A binder for this site has to cover greasy side chains, spread over helices and loops, while accommodating the charged and polar groups that lie among them. Burying hydrocarbon generally pays, whereas stripping water from a charge is costly unless a partner is waiting.

The target is a DUF2887 domain-containing protein from Cyanophyceae: MKTDSIFYRIFQSIPTTFFELINQPPQLPSVYQFSSVEVKQLAFRIDGVFLPNAAELPIYFAEVQFQPDKKFYSRLFTEIFNYLDKTELINNWRGVVIYPNRSVDTGDSERYTELLNSQRVTRVYLDELSSIEASSIGIETVKVIRNS

The starting design is a 93-residue minibinder: MSEKEEEIKMLEERLDEIDEKAEEAAERIISALKKIDARIEELKNSGSSSSNEKEIRKLRRIRRNLIRAFGRLLQYLDEEEKAVEKEIEEIEN

Modelled complex:
């Protein structure tokens, strides 16, 4: 299963969810557009990008990673910097990585310490999201699982 | 059909089943999130009261818990998918 592609459907359908995950105020769809972008000269694409409509707002690169990958951070920054090199946009940027849990976050990170310890990159661990007072919704989710 | 071919076919059907579960769950959670967001907007538009603000906070908590549960479901399905893919690889090798 390609869980990253399924999770992007939430961002496509309800983009405010992304901003909630990173603890930012919800943004109007007229302020940010979620899309996949291509870098045609390098024949690759970035599947999750929030593009701003104003020069003072950052571009958000959204990566969903459900499998351990030692080369993940090298790939992440390669994708970001290749896009920035080719785009005519002058906006600043931020990266967001969405992991299911901390045990998947195993990429070699020593080369990227300054970027990862800054506010440039936010790492979200879905199993650490708050679950207080969710009994009725938890029951509905269990029904979906059990019906499968 | 050989025993190997039949076994692989059953495992591939299992992969399809896993994918269908993930797609169905995504459709259901997106629908639920949209209903929650519509209700929050109704409460905001009906004016500022302590009752409305309490209900909005409850709906936001439910929203976060839905996303968390969906993440757990997708991780579970990903683990099942990997196990099935490994079995197919072992038969083909």
């Amino acid at each position: 299963m390609k869980t990253d592609s399924i999770f992007y459907r939430i961002f496509q359908s309800i983009p405010t969810t992304f901003f909630e995950l990173i603890n930012q105020p919800p943004q109007l769809p007229s302020v940010y557009q979620f899309s996949s972008v291509e870098v045609k000269q390098l024949a690759f694409r970035i599947d999750g990008v929030f593009l701003p409509n104003a020069a003072e707002l950052p571009i958000y690169f959204a990566e969903v990673q459900f499998q351990p990958d030692k080369k993940f951070y090298s790939r992440l920054f390669t994708e970001i910097f290749n896009y920035l090199d080719k785009t005519e946009l002058i906006n600043n940027w931020r990266g967001v990585v969405i992991y299911p849990n901390r045990s998947v976050d195993t990429g070699d990170s020593e080369r990227y310490t300054e970027l990862l310890n800054s506010q440039r990159v936010t790492r979200v661990y879905l199993d650490e999201l708050s679950s207080i007072e969710a009994s009725s919704i938890g029951i509905e989710t269990v029904k979906v699982i059990r019906n499968s | 059909m050989s025993e190997k071919e039949e076994e692989i076919k059953m495992l591939e059907e299992r992969l399809d089943e896993i994918d269908e579960k993930a797609e169905e769950a995504a459709e259901r959670i997106i629908s639920a999130l949209k209903k929650i967001d519509a209700r929050i907007e109704e409460l905001k538009n009906s004016g500022s009261s302590s009752s409305n603000e309490k209900e909005i906070r409850k709906l936001r908590r439910i929203r976060r818990n839905l996303i968390r549960a969906f993440g757990r479901l997708l991780q579970y399905l990903d683990e099942e998918e990997k196990a099935v893919e490994k079995e197919i690889e072992e038969i083909e090798n």

All structures and outcomes here are computed, and none has been tested at the bench. Two binder helices meet the target, with helix 2 supplying most of the contacts. Mutations are always in the binder, and each design is compared with the current lead, initially the starting sequence.

The first design is R68K+L77K, both in helix 2. R68 hydrogen-bonds to target S131, while L77 has no steady contact. Modelled against the target, the variant shows a large loss in affinity. No reliable bound arrangement emerges. Lysine may be a poor substitute for arginine's broad hydrogen-bonding group, or a charge at 77 may be unwelcome; the pair cannot tell us which.

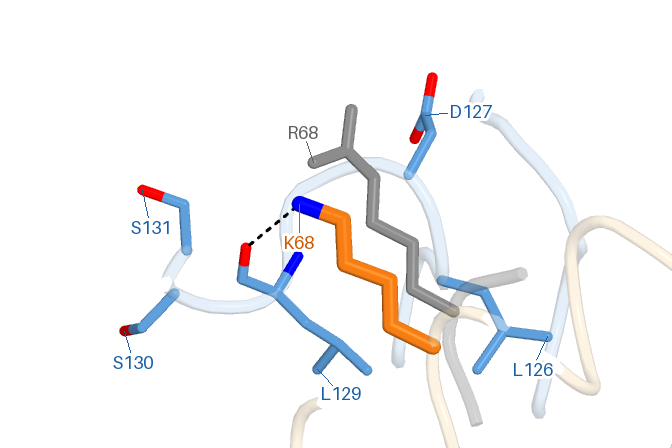
R68K near target D127, L129 and S131, with the old side chain gray, the new one orange and target residues blue. Only one of the repeated predictions is pictured each time, with dashes for its possible hydrogen bonds; only those that persist from model to model count as bonds in the text.

E81V replaces a helix 2 glutamate that only grazes target M1 and K2. The predicted effect on binding is neutral. Valine settles against target M1, but contacts with target T17, S131 and I137 disappear, perhaps cancelling the benefit.

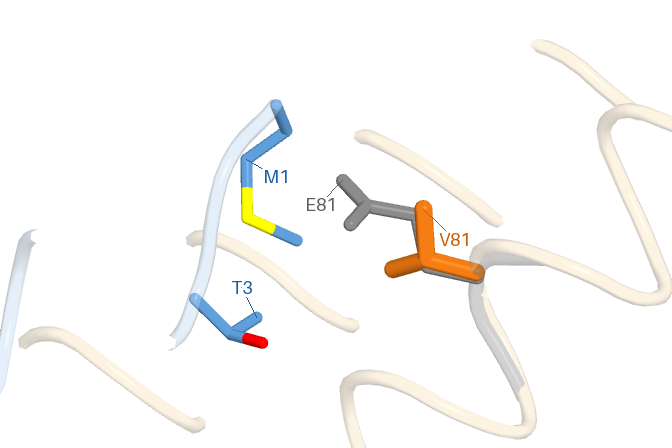
E81V beside target M1 and T3, with the old binder laid onto the new pose.

R63F changes a helix 2 arginine that hydrogen-bonds to target T17 and forms a salt bridge with target E20. Predicted affinity rises sharply, and this becomes the current lead. Phenylalanine rests against the same two residues, while binder I30 and D37 gain contact with target I14. An uncharged side chain probably suits this spot because it is cheaper to bury and relieves crowding among the binder's nearby arginines.

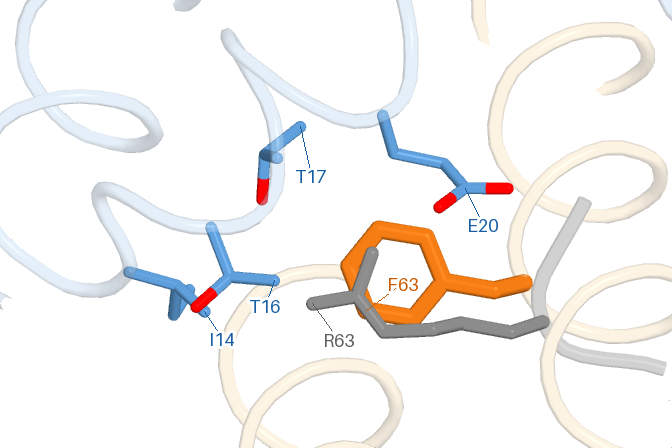
R63F among target I14, T16, T17 and E20.

Next comes D19E+R64E. In helix 1, D19 hydrogen-bonds to the backbone of target M1; in helix 2, R64 pairs with target E20. The computed result is a large loss in affinity. E19 finds a salt bridge to target K2, and E64 hydrogen-bonds to target S130 instead of meeting E20. Repulsion between E64 and that target glutamate is a plausible cause, although neither mutation is tested alone.

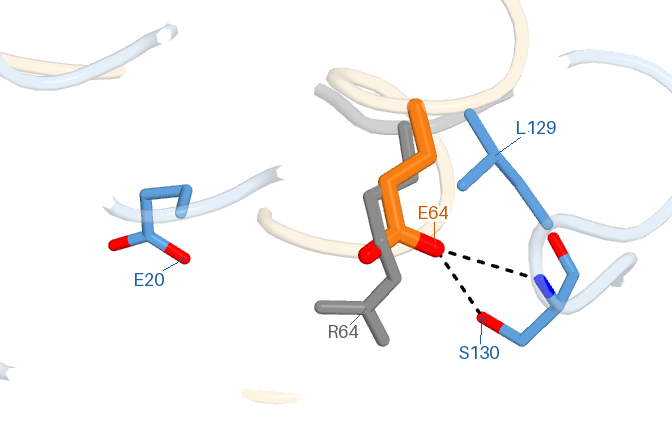
R64E with target E20, L129 and S130.

D19Q+I67K alters the same aspartate along with a helix 2 isoleucine nestled against target T17, L21 and L129. The effect on predicted binding is strongly detrimental, and the complex has no dependable geometry. Pushing a lysine charge into a largely hydrophobic patch is the likelier explanation, but D19Q may contribute.

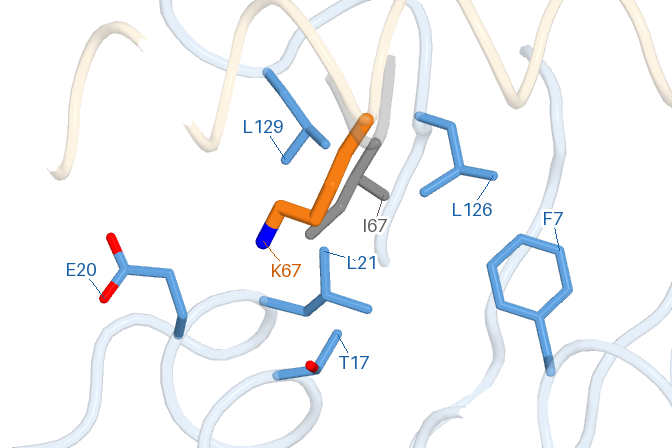
I67K near target T17, L21 and L129, with the variant laid onto the earlier design's pose.

I67L+D78F revisits that isoleucine and replaces a helix 2 aspartate that hydrogen-bonds to target Q67. Affinity is predicted to rise, and both mutations join R63F in the current lead. L67 keeps target T17 and L21, while F78 spreads across target M1, F66 and Q67. The added nonpolar coverage at 78 is an attractive explanation, though the credit belongs to the pair.

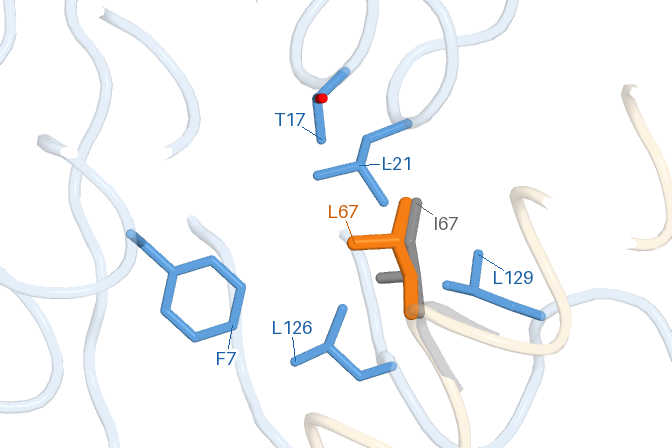
I67L with target F7, T17, L21 and L129.

Q75T+F78W changes two helix 2 neighbors. Q75 lies against target F66 and P100 and hydrogen-bonds to target N101; F78 covers target M1, F66 and Q67. In the model, this variant loses affinity. Of those partners, T75 retains only P100 and W78 only Q67. Threonine may be too short and tryptophan awkwardly shaped here, since both let go of target F66.

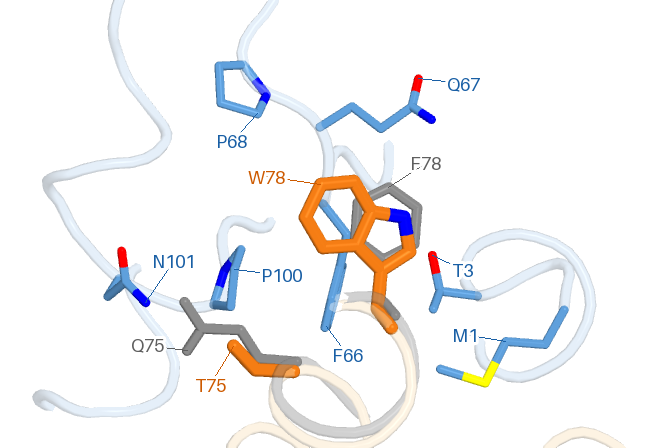
F78W and Q75T around target M1, F66, Q67 and P100.

In A22R+R68Y, the helix 1 alanine starts out touching target M1, while R68 now lies along target D127 and L129 and hydrogen-bonds to the S130 backbone. The predicted effect is detrimental. R22 reaches the target's M1 backbone and I6. Y68 contacts target L129 and S130 but gives up D127 and the hydrogen bond. Binder F70 also leaves target F7, suggesting that one or both mutations disturb the fit farther away.

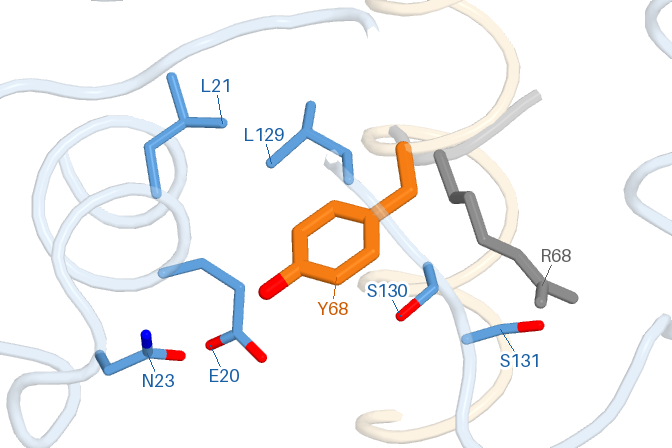
R68Y near target L129, S130 and S131, with the old binder laid onto the new pose.

E27M+I36H lies in helix 1, where E27 just brushes target R9 and I36 has no regular partner. Computed affinity stays level with the current lead. M27 remains marginal and H36 makes no lasting contact, so both probably sit too far out to matter much.

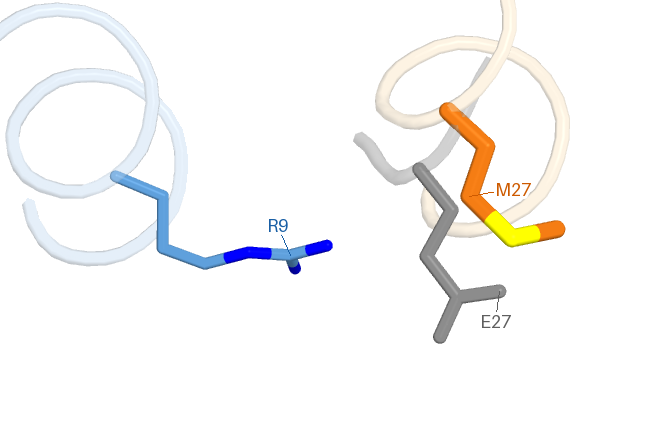
E27M beside target R9.

R68H changes only the arginine that runs along target D127, L129 and S130. The variant shows a predicted loss in affinity. Histidine touches target L129 and hydrogen-bonds to S130, but like tyrosine it misses D127, and binder F70 again leaves target F7. Arginine's length and positive charge seem to suit this acidic loop edge in a way that an extra hydrogen bond does not replace.

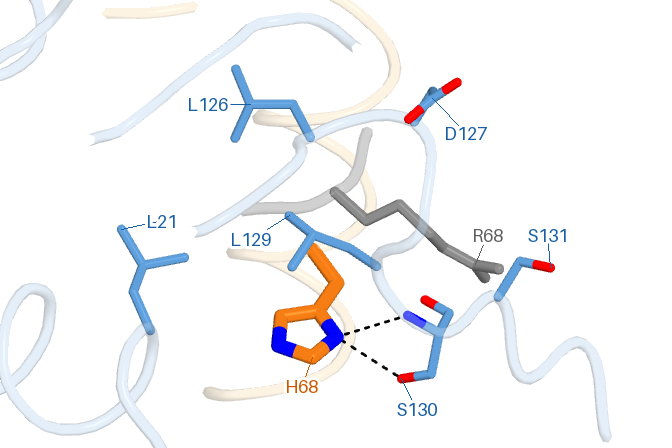
R68H with target D127, L129, S130 and S131.

R60Q+F63N replaces two helix 2 residues: R60 forms a salt bridge with target E20, and F63 rests on target T17 and E20. The modelled effect on binding is neutral. Q60 hardly reaches the target, N63 hydrogen-bonds to E20, and binder R64 loses its salt bridge. In this combination an aromatic ring at 63 is dispensable, which suggests that the earlier gain owed much to removing arginine.

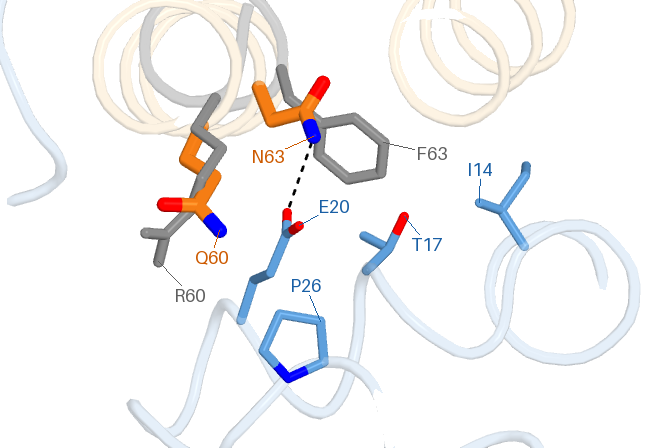
F63N and R60Q near target T17, E20 and P26.

I30M+L74M touches both helices. I30 sits against target I10 and I14, and L74 against target I6, F7 and F66. Predicted affinity holds steady. M30 keeps both partners, and M74 keeps the two phenylalanines while releasing I6. Flexible, nonpolar methionine apparently fills much the same role as the branched side chains.

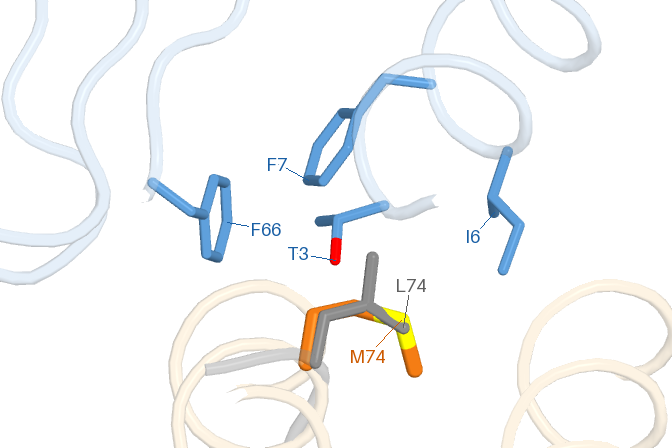
L74M among target I6, F7 and F66, with the old binder laid onto the new pose.

A32Y enlarges a helix 1 alanine that has no consistent target contact. The calculation gives a loss in affinity. Tyrosine finds no steady partner either, and the contacts do not explain the decline.

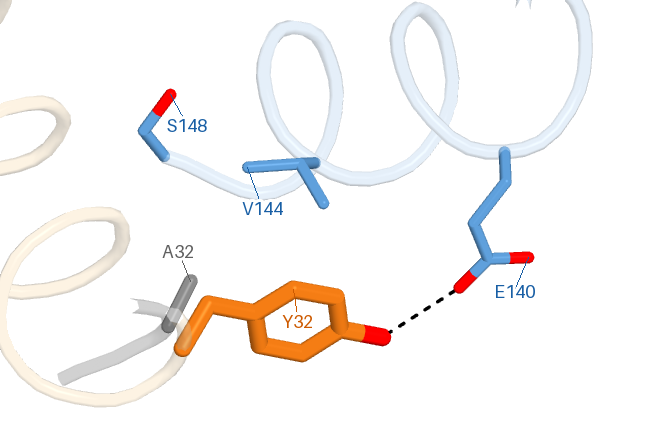
A32Y with target E140, V144 and S148.

L66F changes a helix 2 leucine in faint contact with target V144. The effect on computed binding is detrimental. Phenylalanine reaches target T141, and binder N65 picks up target I132, so no obvious lost contact is to blame. The rigid ring may simply fit less comfortably.

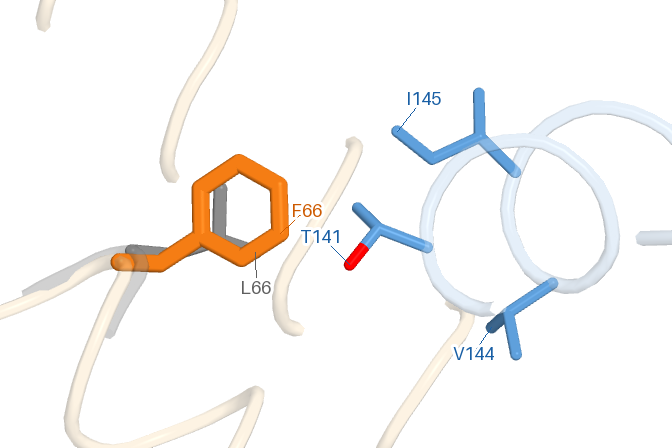
L66F near target T141, V144 and I145.

R61E reverses the charge of a helix 2 residue that leans on target I132. Modelled affinity is about the same as the current lead's. Glutamate only skims target S130 and S131. This position probably stays exposed enough for water to accommodate either charge.

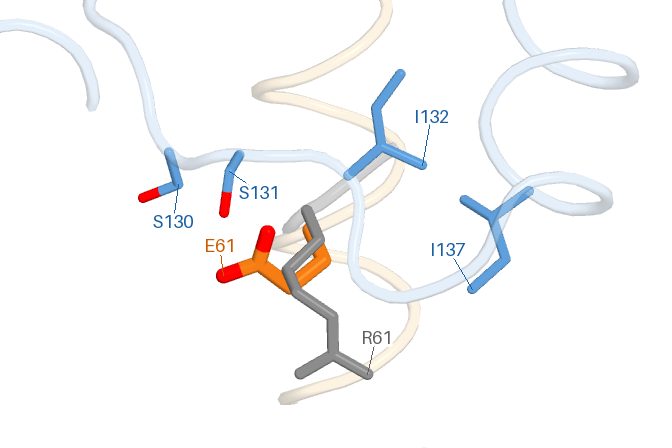
R61E with target S130, S131 and I132.

D19Y+L74D replaces the aspartate bonded to target M1 and the leucine lying against target I6, F7 and F66. The prediction is a large loss in affinity, with no trustworthy placement of the binder. Burying a carboxylate among those hydrophobic residues should be costly, consistent with the tolerance for methionine, but tyrosine at 19 could share the blame.

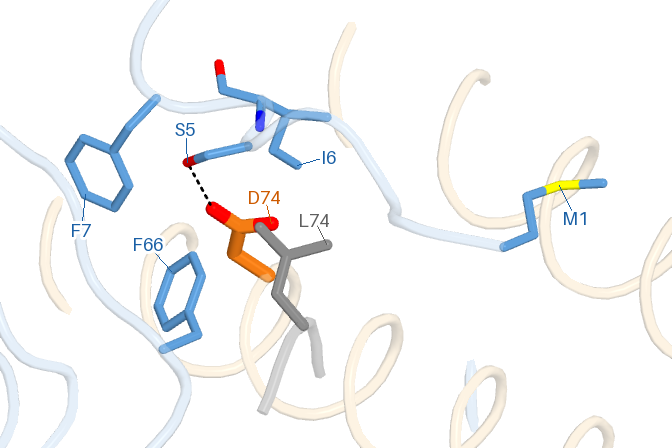
L74D among target I6, F7 and F66.

A26K lengthens a helix 1 alanine that lightly touches target I6 and R9. The predicted effect is severely detrimental, and no convincing complex forms. Lysine likely lacks room and would bring a positive charge close to target R9. A residue with little contact can still matter by being small.

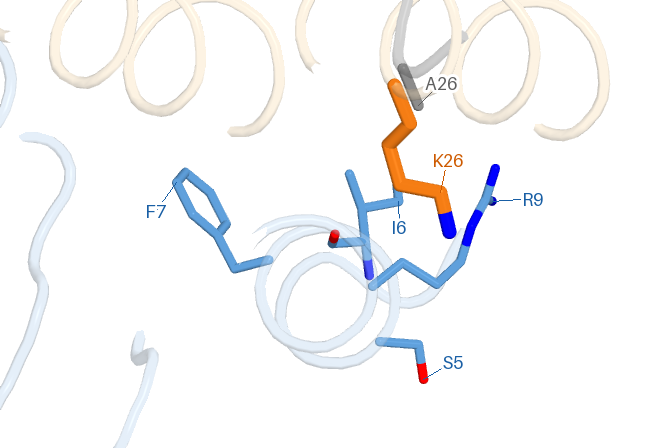
A26K near target I6 and R9, with the variant laid onto the earlier design's pose.

Q75W+E81D changes two helix 2 residues. Q75 contacts target F66, P100 and N101, while E81 now touches target M1 and hydrogen-bonds to its backbone. Predicted affinity rises, and the pair is carried forward. W75 gives up the N101 hydrogen bond but keeps target F66 and P100 and adds V104; D81 largely withdraws from M1. The broad indole ring covering a nonpolar patch is the probable reason, although its effect is not isolated.

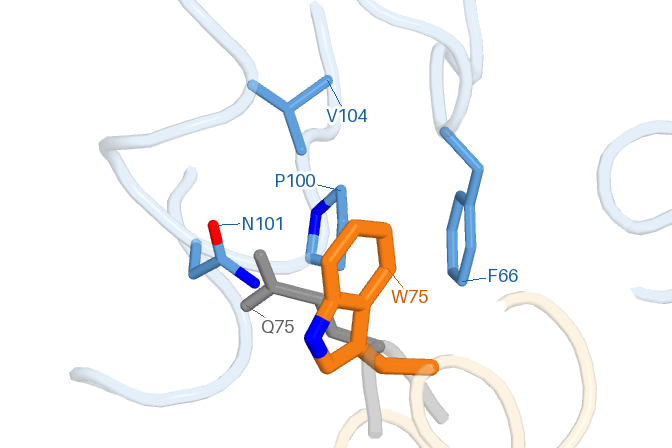
Q75W with target F66, P100, N101 and V104.

This design, R63F+I67L+Q75W+D78F+E81D, is the best overall, with a confidently modelled interface and predicted binding far better than at the start.

Its sequence is: MSEKEEEIKMLEERLDEIDEKAEEAAERIISALKKIDARIEELKNSGSSSSNEKEIRKLRRIFRNLLRAFGRLLWYLFEEDKAVEKEIEEIEN

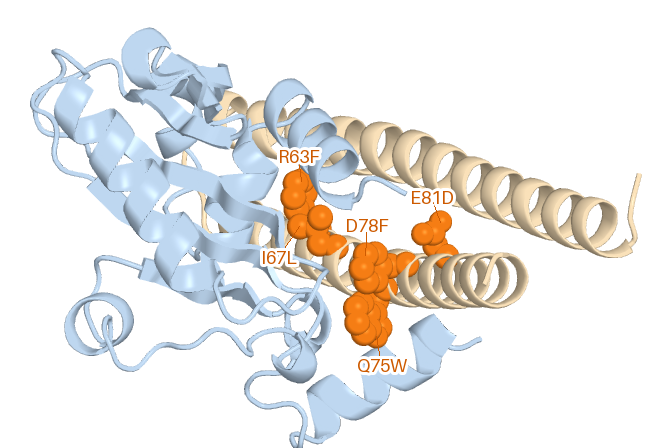
The final complex, with the target pale blue, the binder pale orange and side chains that differ from the start as orange spheres.

The predictions favor a nonpolar face along binder helix 2: leucine at 67 against target T17 and L21, phenylalanine at 70 against target I6, F7 and I10, and leucine or methionine at 74 against target F7 and F66. They extend that face with tryptophan at 75 over target F66, P100 and V104, and phenylalanine at 78 over target M1, F66 and Q67, though both arrived with a second mutation. Helix 1 adds hydrophobic cover for target I10 and I14 from positions 30 and 33.

At the polar margins, the predictions favor an uncharged residue at binder position 63 and arginine at 68, beside target D127 and L129. Position 26 is best kept small, while 27, 36 and 61 appear forgiving. Avoid lysine at 26, tyrosine at 32 and phenylalanine at 66. On the less direct evidence of paired mutations, also avoid charges at 67 and 74 and an acid at 64 facing target E20, and be cautious about replacing binder D19.